# Designing a minibinder for a clostridial DUF1934 protein

The surface that this binder covered was made mostly of beta strands. It included a patch of aromatic and aliphatic side chains, several acidic residues and a short stretch of helix. It belonged to the target, a DUF1934 domain-containing protein from Clostridia, and the binder was a 71-residue miniprotein that met it with three helices and a loop.

Target sequence: MKKDVLVRVKGVQTNDLGEKDTIELITPGQLFIRPDSYYILYNETEISGMEGTTTSLKVEPSRVTLNRMGTSTQKQTFEKGVLNQGCYVTPYGTMHISVIPSKVQVDLTDMGGSINLEYELQVGQEKISNNELSIIVTSH

Starting binder sequence: SIEEQAEAVYRRFEDLFRRALARGRHLDMIMLFILAFEYLGLDPDDPEDLRRARRVARALRRRYRRAAREQ

Structure prediction before any mutation:
């Protein structure tokens, strides 16, 4: 089953000096309903810095898998307390990155809801940033 | 030296930064890290090189934000 939805994305990235960058994007998207998961699909814009990229979120009760396709490519799995290595591909280079989530909160139903992630980003063992990602899905 | 390297990276990828400024585009720290890493030819298996890339990426972020204020 597929529903047209409105997707509000808020990202906050804090580097190791405490400097913050905040992105907030509201865009049309789609909610796919599956027996044991949800998929959220939306297009990125200039606001997130990833224009030309489509983002897919596979949402399970305790796990979120992000897949970005287009001008930037990224696949990343988020599970609380679990270090997951993903790959980030751009026209300028490829980097293996690791995320260590401290929060993977899923409050999603067939009617929409929210996903909240908090995680540390690393390359090798070098911390790059702390990230917060909030996704709110509402029916039209 | 970090600031000199950040300026060199900024100039090397000037088209990217110019387009980003024109659109008010956010540049993710991991993207800036990749640009620094690629320009400086650093070894991904060397912890010191990773630390340098991180410092340059932070300086590059500050350089970009300064350019945004000046437009």
């Amino acid at each position: 089953m597929k529903k047209d939805v409105l997707v509000r994305v808020k990202g906050v990235q804090t580097n190791d000096l405490g400097e913050k960058d905040t992105i907030e994007l509201i865009t049309p998207g789609q909610l796919f309903i599956r027996p044991d998961s949800y998929y959220i699909l939306y297009n990125e814009t200039e606001i997130s810095g990833m224009e030309g990229t489509t983002t897919s979120l596979k949402v399970e009760p305790s796990r979120v898998t992000l897949n970005r396709m287009g001008t930037s490519t990224q696949k990343q799995t988020f599970e609380k307390g679990v270090l997951n290595q993903g790959c980030y591909v751009t026209p300028y280079g490829t980097m293996h990155i690791s995320v260590i989530p401290s929060k993977v909160q899923v409050d999603l139903t067939d009617m929409g809801g929210s996903i909240n992630l908090e995680y540390e980003l690393q390359v090798g063992q070098e911390k790059i940033s702390n990230n917060e990602l909030s996704i709110i899905v509402t029916s039209h | 030296s970090i600031e000199e390297q950040a300026e060199a990276v900024y100039r090397r990828f000037e088209d990217l930064f110019r387009r980003a400024l024109a659109r008010g585009r956010h540049l993710d720290m991991i993207m800036l890290f990749i640009l620094a890493f690629e320009y400086l030819g650093l070894d991904p298996d060397d912890p010191e090189d990773l630390r340098r890339a991180r410092r340059v990426a932070r300086a590059l972020r500050r350089r970009y934000r300064r350019a945004a204020r000046e437009q």

All structures and outcomes here were computed rather than measured, with each effect judged by comparing predicted interfaces. Every trial made one or two changes to the parent sequence, meaning the best binder up to that point.

Trial 1. M31K replaced a methionine in the binder's second helix that rested against target Thr90. Predicted binding was about the same, and the parent sequence stayed. The lysine formed a hydrogen bond to the backbone of target Gly49, which may have offset the lost packing.

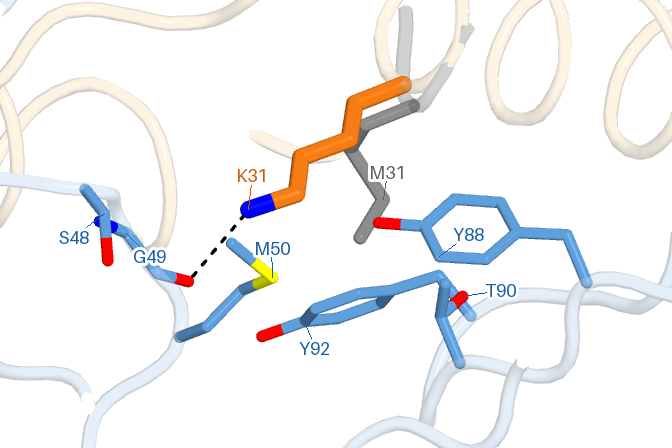
M31K, with the old side chain in gray, the new one in orange and target residues, including Gly49 and Thr90, in blue. In every panel, a dashed line is a polar contact in that particular model; the text counts only contacts that most of the models share.

Trial 2. M29L altered another second-helix methionine, which packed against target Gln13 and hydrogen-bonded to it through the binder backbone. The predicted effect was neutral, so the change was dropped. Leucine reached target Ile128 but gave up Gln13, apparently an even exchange.

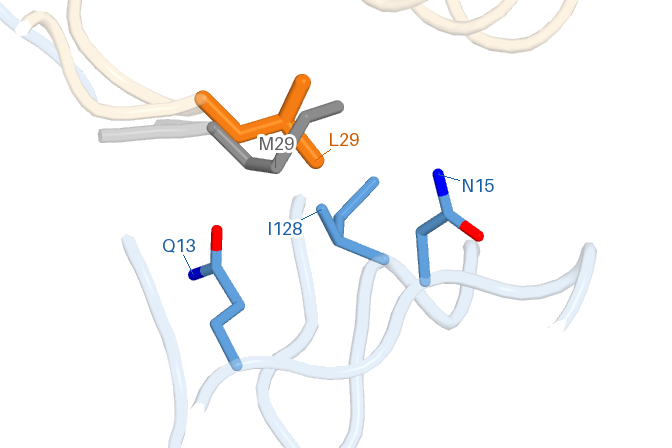
M29L beside target Gln13, Asn15 and Ile128.

Trial 3. M29I put isoleucine in place of the same methionine on target Gln13. Predicted affinity rose, and the change entered the parent sequence. Isoleucine kept the packing and backbone hydrogen bond with Gln13 while also touching target Ile128. Its branched, nonpolar shape probably helped by combining contacts that methionine and leucine had made only separately.

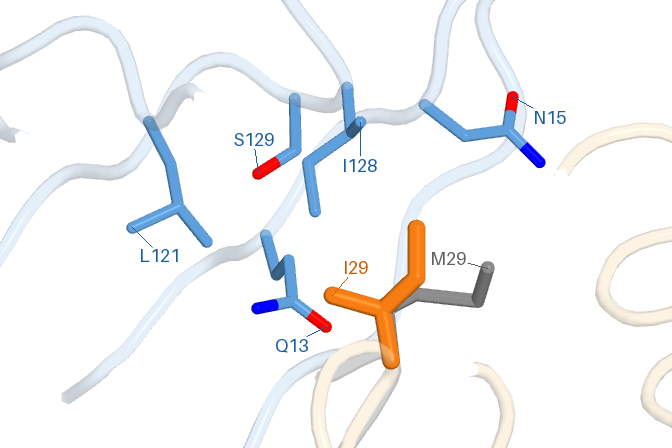
M29I among target Gln13, Asn15, Leu121 and Ile128.

Trial 4. F13H exchanged a first-helix phenylalanine that lay against target Tyr92. The modelled interface held steady, and phenylalanine was retained. Histidine packed on the same tyrosine, suggesting that a smaller, more polar ring could do the job.

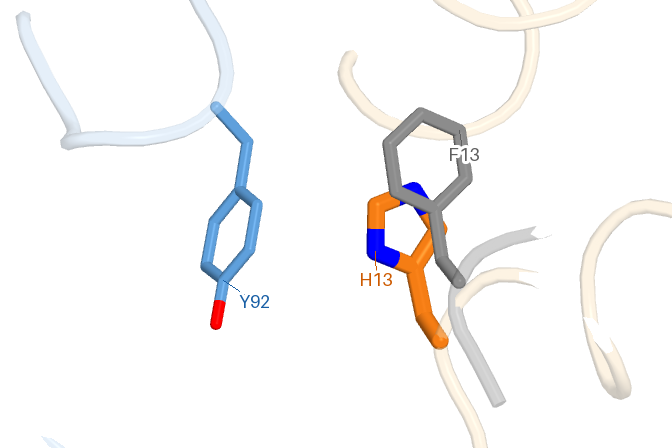
F13H next to target Tyr92.

Trial 5. L16K+F33G changed a first-helix leucine on target Tyr92 and a second-helix phenylalanine on target Ile128. Predicted binding was far weaker, and the pair was discarded. The binder could not be placed reliably, so there were no new contacts to interpret. Adding a charge at one nonpolar contact and removing a ring from another could both have hurt, and glycine also tends to destabilize helices.

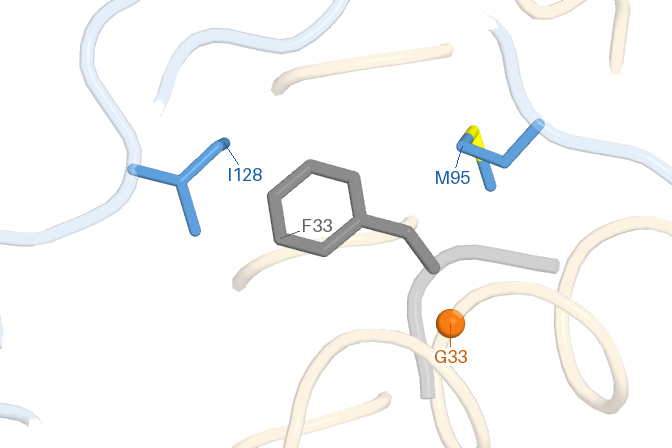
F33G with target Met95 and Ile128.

Trial 6. I34Y+F37I altered the second helix, where binder Ile34 touched target Tyr88, Tyr92, Gly93 and Met95, and binder Phe37 also touched Met95. The modelled interface deteriorated, and neither change was kept. The new tyrosine held only Gly93 and Met95, while the new isoleucine found no lasting partner. The original arrangement of side-chain sizes seemed to fit this patch better, though either change could have been responsible.

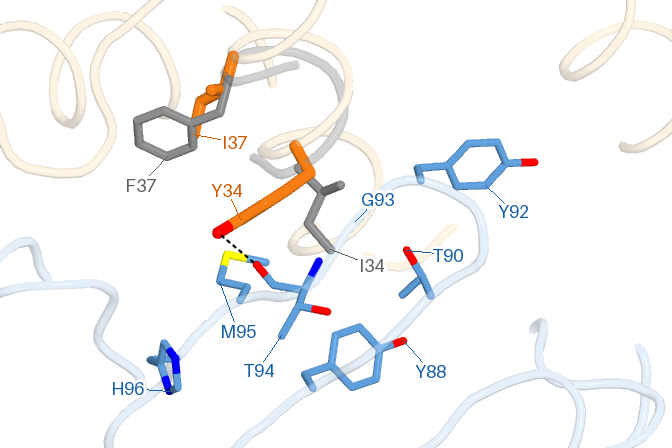
I34Y+F37I facing target Tyr88, Tyr92, Gly93 and Met95.

Trial 7. L16H+R54D replaced the leucine on target Tyr92 and a third-helix arginine that formed salt bridges with target Asp16 and Glu126 and a hydrogen bond to the backbone of target Lys127. The pair was predicted to impair binding and was set aside. Histidine still met Tyr92, but the aspartate lost the arginine's polar contacts and lay against target Ile128. A negative charge near acidic residues was a plausible cause, although it was not tested alone.

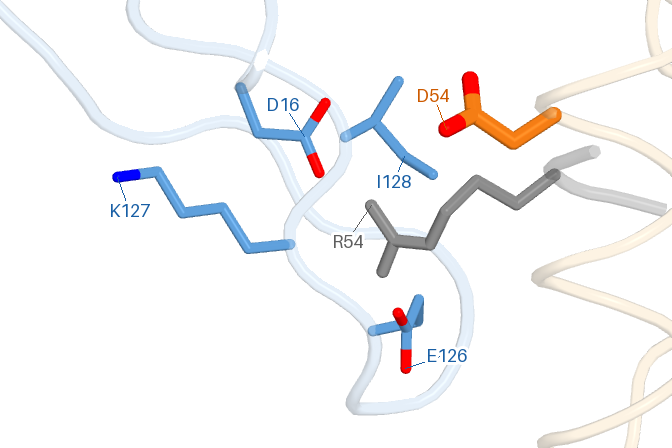
R54D near target Asp16, Glu126, Lys127 and Ile128.

Trial 8. D28I+I29T changed a loop aspartate that grazed target Gln13 and Tyr88, along with the isoleucine spanning target Gln13 and Ile128. Predicted affinity fell, leaving the parent sequence in place. Binder Ile28 packed against target Gln13 and Ile23, while binder Thr29 hydrogen-bonded to Gln13 but no longer reached Ile128. The lost nonpolar packing at position 29 may have outweighed the gains.

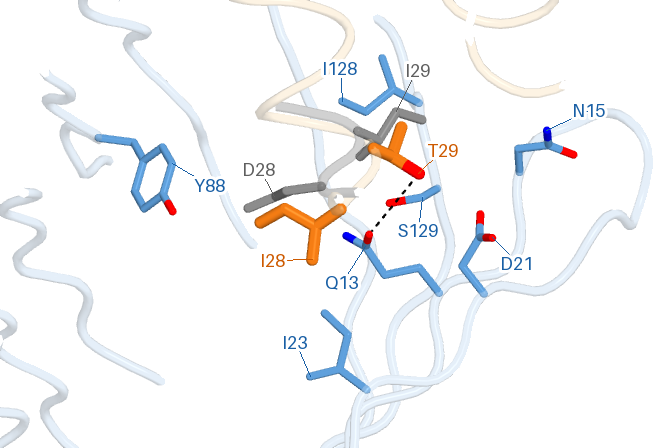
D28I+I29T with target Gln13, Ile23, Tyr88 and Ile128.

Trial 9. R25I+L35Y swapped a loop arginine lying against target Glu46 and Gly49 and a second-helix leucine on target Tyr92. The predicted effect was strongly negative, and both changes were dropped. No dependable binding arrangement emerged, so contacts could not explain the result. Isoleucine might have distorted the loop, or the larger tyrosine might have crowded its neighbors.

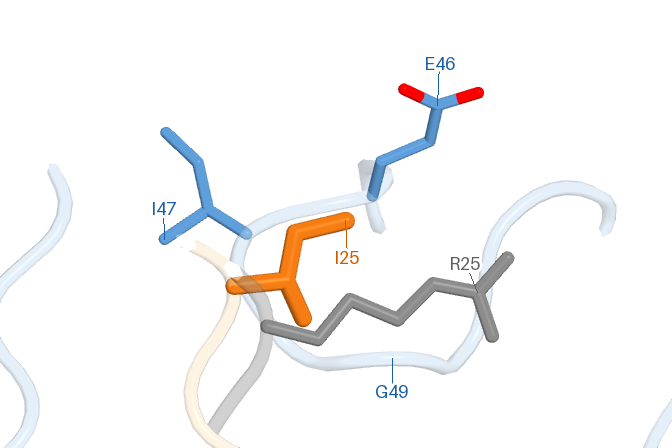
R25I beside target Glu46, Ile47 and Gly49.

Trial 10. L16R+M31Q replaced the leucine on target Tyr92 and the methionine that by then touched target Thr90 and Tyr92. Predicted binding was weaker, so the pair was not adopted. Arginine stayed against Tyr92, and glutamine traded the methionine's packing for a hydrogen bond to target Tyr88. Since position 31 had tolerated lysine earlier, losing the nonpolar leucine was a reasonable but unproven suspect.

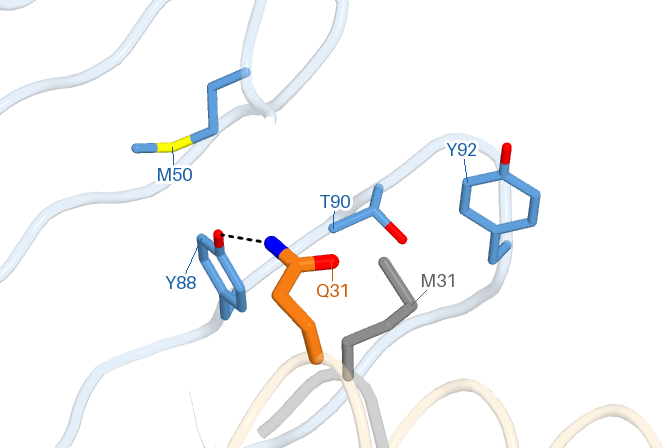
M31Q among target Met50, Tyr88, Thr90 and Tyr92.

Trial 11. I30G removed a second-helix side chain nestled among target Tyr88, Met95, Ile97 and Leu121. The modelled interface deteriorated, and isoleucine stayed. Glycine only brushed Tyr88 and Met95, probably leaving this pocket unfilled and perhaps loosening the helix.

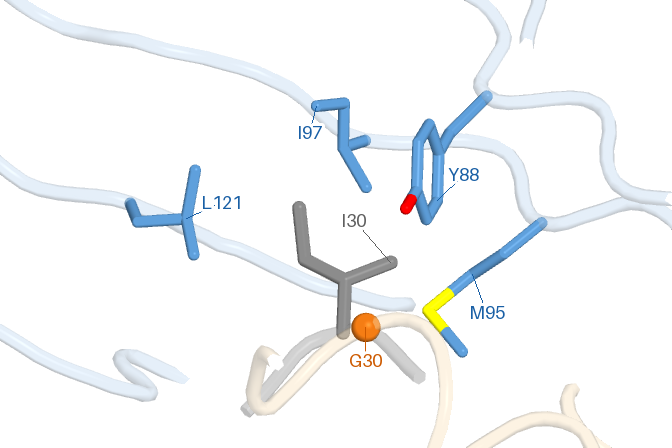
I30G with target Tyr88, Met95, Ile97 and Leu121.

Trial 12. H26F+I30E changed a loop histidine resting on target Asp21 and Ile23, together with the isoleucine in that same pocket. Predicted binding was stronger, and both changes joined the parent sequence. Phenylalanine made only glancing contact with the histidine's partners. Glutamate preserved the pocket contacts and added a hydrogen bond to target Gln13. Its methylene groups may have supplied packing while its charged tip reached a polar partner, but the gain could not be assigned to either change alone.

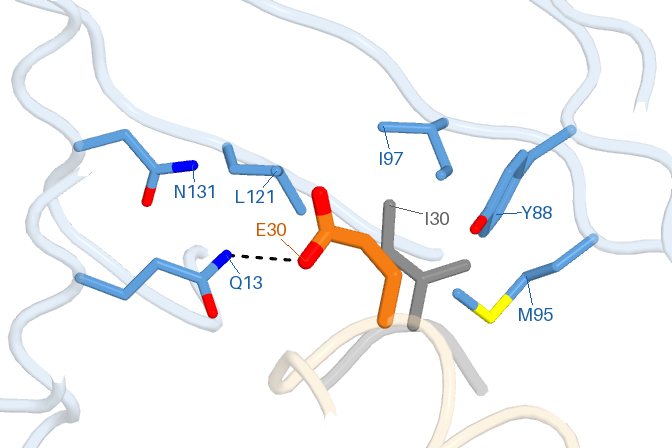
I30E among target Gln13, Tyr88, Met95, Ile97 and Leu121.

Trial 13. G24S+D28S replaced a glycine at the end of the first helix, which had no stable target contact, and the loop aspartate, which lightly touched target Gln13 and Ile23. The modelled interface improved, and both serines were carried forward. Binder Ser24 packed against target Ile47 and hydrogen-bonded to its backbone, while binder Ser28 just skimmed Gln13. The new attachment to the target's helix was a likely contributor, though removing a negative charge near binder Glu30 could also have helped.

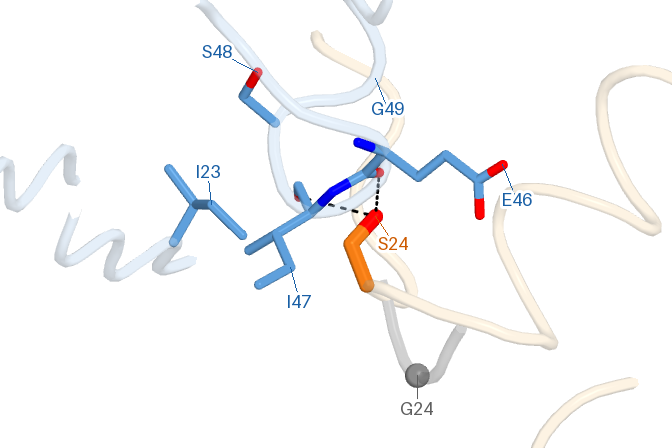
G24S beside target Glu46, Ile47 and Ser48.

Trial 14. E30D+R65M altered the glutamate that bonded to target Gln13 and packed against target Tyr88, Ile97 and Leu121, plus a third-helix arginine paired with target Asp21. Predicted affinity fell, and the parent sequence stood. Aspartate kept only Tyr88, and methionine made no consistent contact. The shorter acid probably lacked the reach to span the pocket, although the missing salt bridge may have mattered too.

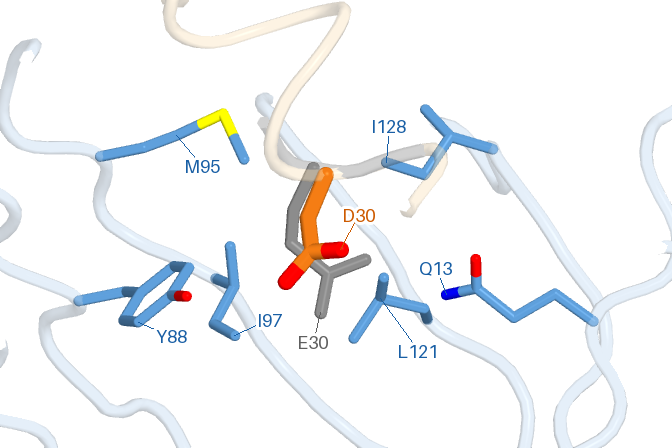
E30D with target Gln13, Tyr88, Ile97 and Leu121.

Trial 15. I34Y, this time alone, replaced the isoleucine then touching target Tyr88, Gly93 and Met95. It was predicted to impair binding severely and was rejected. Tyrosine gained hydrogen bonds to the backbone of target Tyr92 and Gly93 but lost Tyr88. Elsewhere, binder Ser24 let go of target Ile47, and binder Arg19 lost its hydrogen bond to Tyr92. The bulky ring likely shifted the binder, costing more than its local bonds repaid.

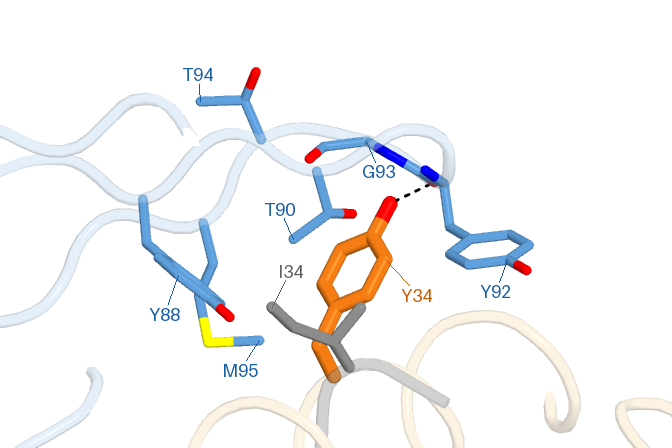
I34Y facing target Tyr88, Tyr92, Gly93 and Met95.

Trial 16. L50N+R61N changed two third-helix residues. The leucine packed against target Val123 and Glu126, while the arginine formed salt bridges with target Glu19 and Asp21 and bonded to the backbone of target Lys20. The predicted effect was negative, and the pair was left behind. Binder Asn50 stayed on Glu126 but exchanged packing on Val123 for a hydrogen bond to its backbone, and binder Asn61 scarcely reached Glu19. The cost may have been partly indirect, since binder Ser24 lost target Ile47 and binder Arg54 lost its salt bridge to Glu126.

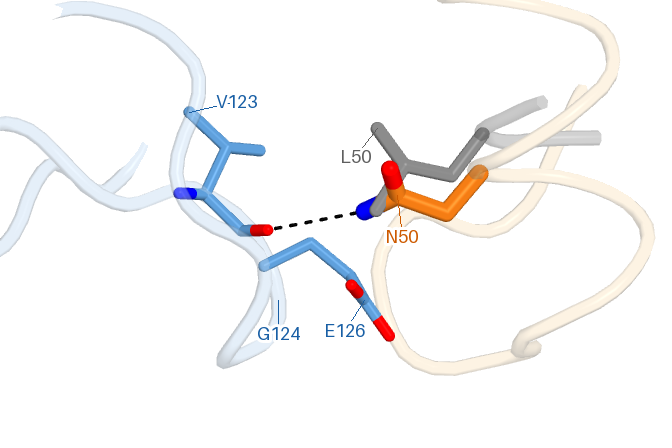
L50N near target Val123, Gly124 and Glu126.

Trial 17. R23T+R61E replaced a first-helix arginine paired with target Glu46 and the arginine paired with target Glu19 and Asp21. Predicted affinity was essentially unchanged, so the parent sequence was retained. Threonine touched Glu46 without a salt bridge. Glutamate sat near the like charges of Glu19 and Asp21, but packed against target Asn15 and hydrogen-bonded to it. That contact may have compensated, or the original salt bridges may have contributed little.

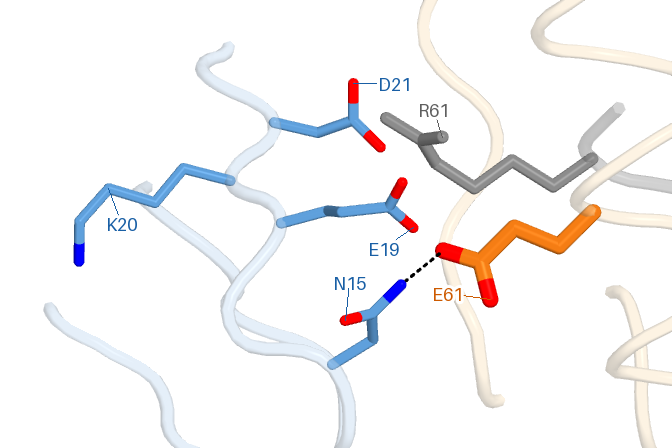
R61E with target Asn15, Glu19, Lys20 and Asp21.

The best design overall came from trial 13 and carried G24S+H26F+D28S+M29I+I30E. Its predicted binding was far stronger than that of the starting binder, and its interface was modelled with confidence.

Final binder sequence: SIEEQAEAVYRRFEDLFRRALARSRFLSIEMLFILAFEYLGLDPDDPEDLRRARRVARALRRRYRRAAREQ

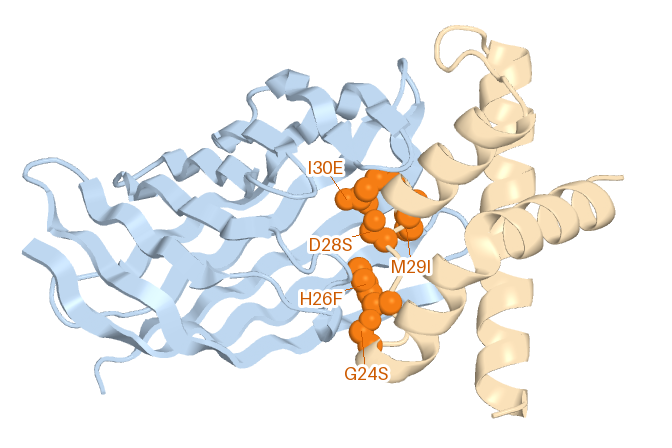
The final complex, with the target in pale blue, the binder in pale orange and side chains that differ from the start as orange spheres.

Against this target, the predictions favored a second helix fitted closely to the nonpolar patch. Binder position 29 did best with isoleucine, which engaged both target Gln13 and Ile128. Position 30 appeared to need enough length to reach target Ile97 and Leu121, with glutamate, introduced alongside binder Phe26, also bonding to Gln13. Position 34 preferred compact isoleucine to tyrosine. Around them, the favored binder kept nonpolar side chains at 16, 33, 35, 37 and 50, although these were tested only in paired changes. Small polar serines at 24 and 28 helped as a pair, with Ser24 holding the target's helix.

The predictions also favored keeping binder Arg25 in the loop and Arg54 beside target Asp16 and Glu126, again on paired evidence, whereas the arginines at 23 and 61 could be replaced together. They argued against glycine at 30 and tyrosine at 34 and, less directly, against a short acid at 30, a negative charge at 54 and polar replacements at 16. New hydrogen bonds accompanied predicted gains only when the main packing around them survived.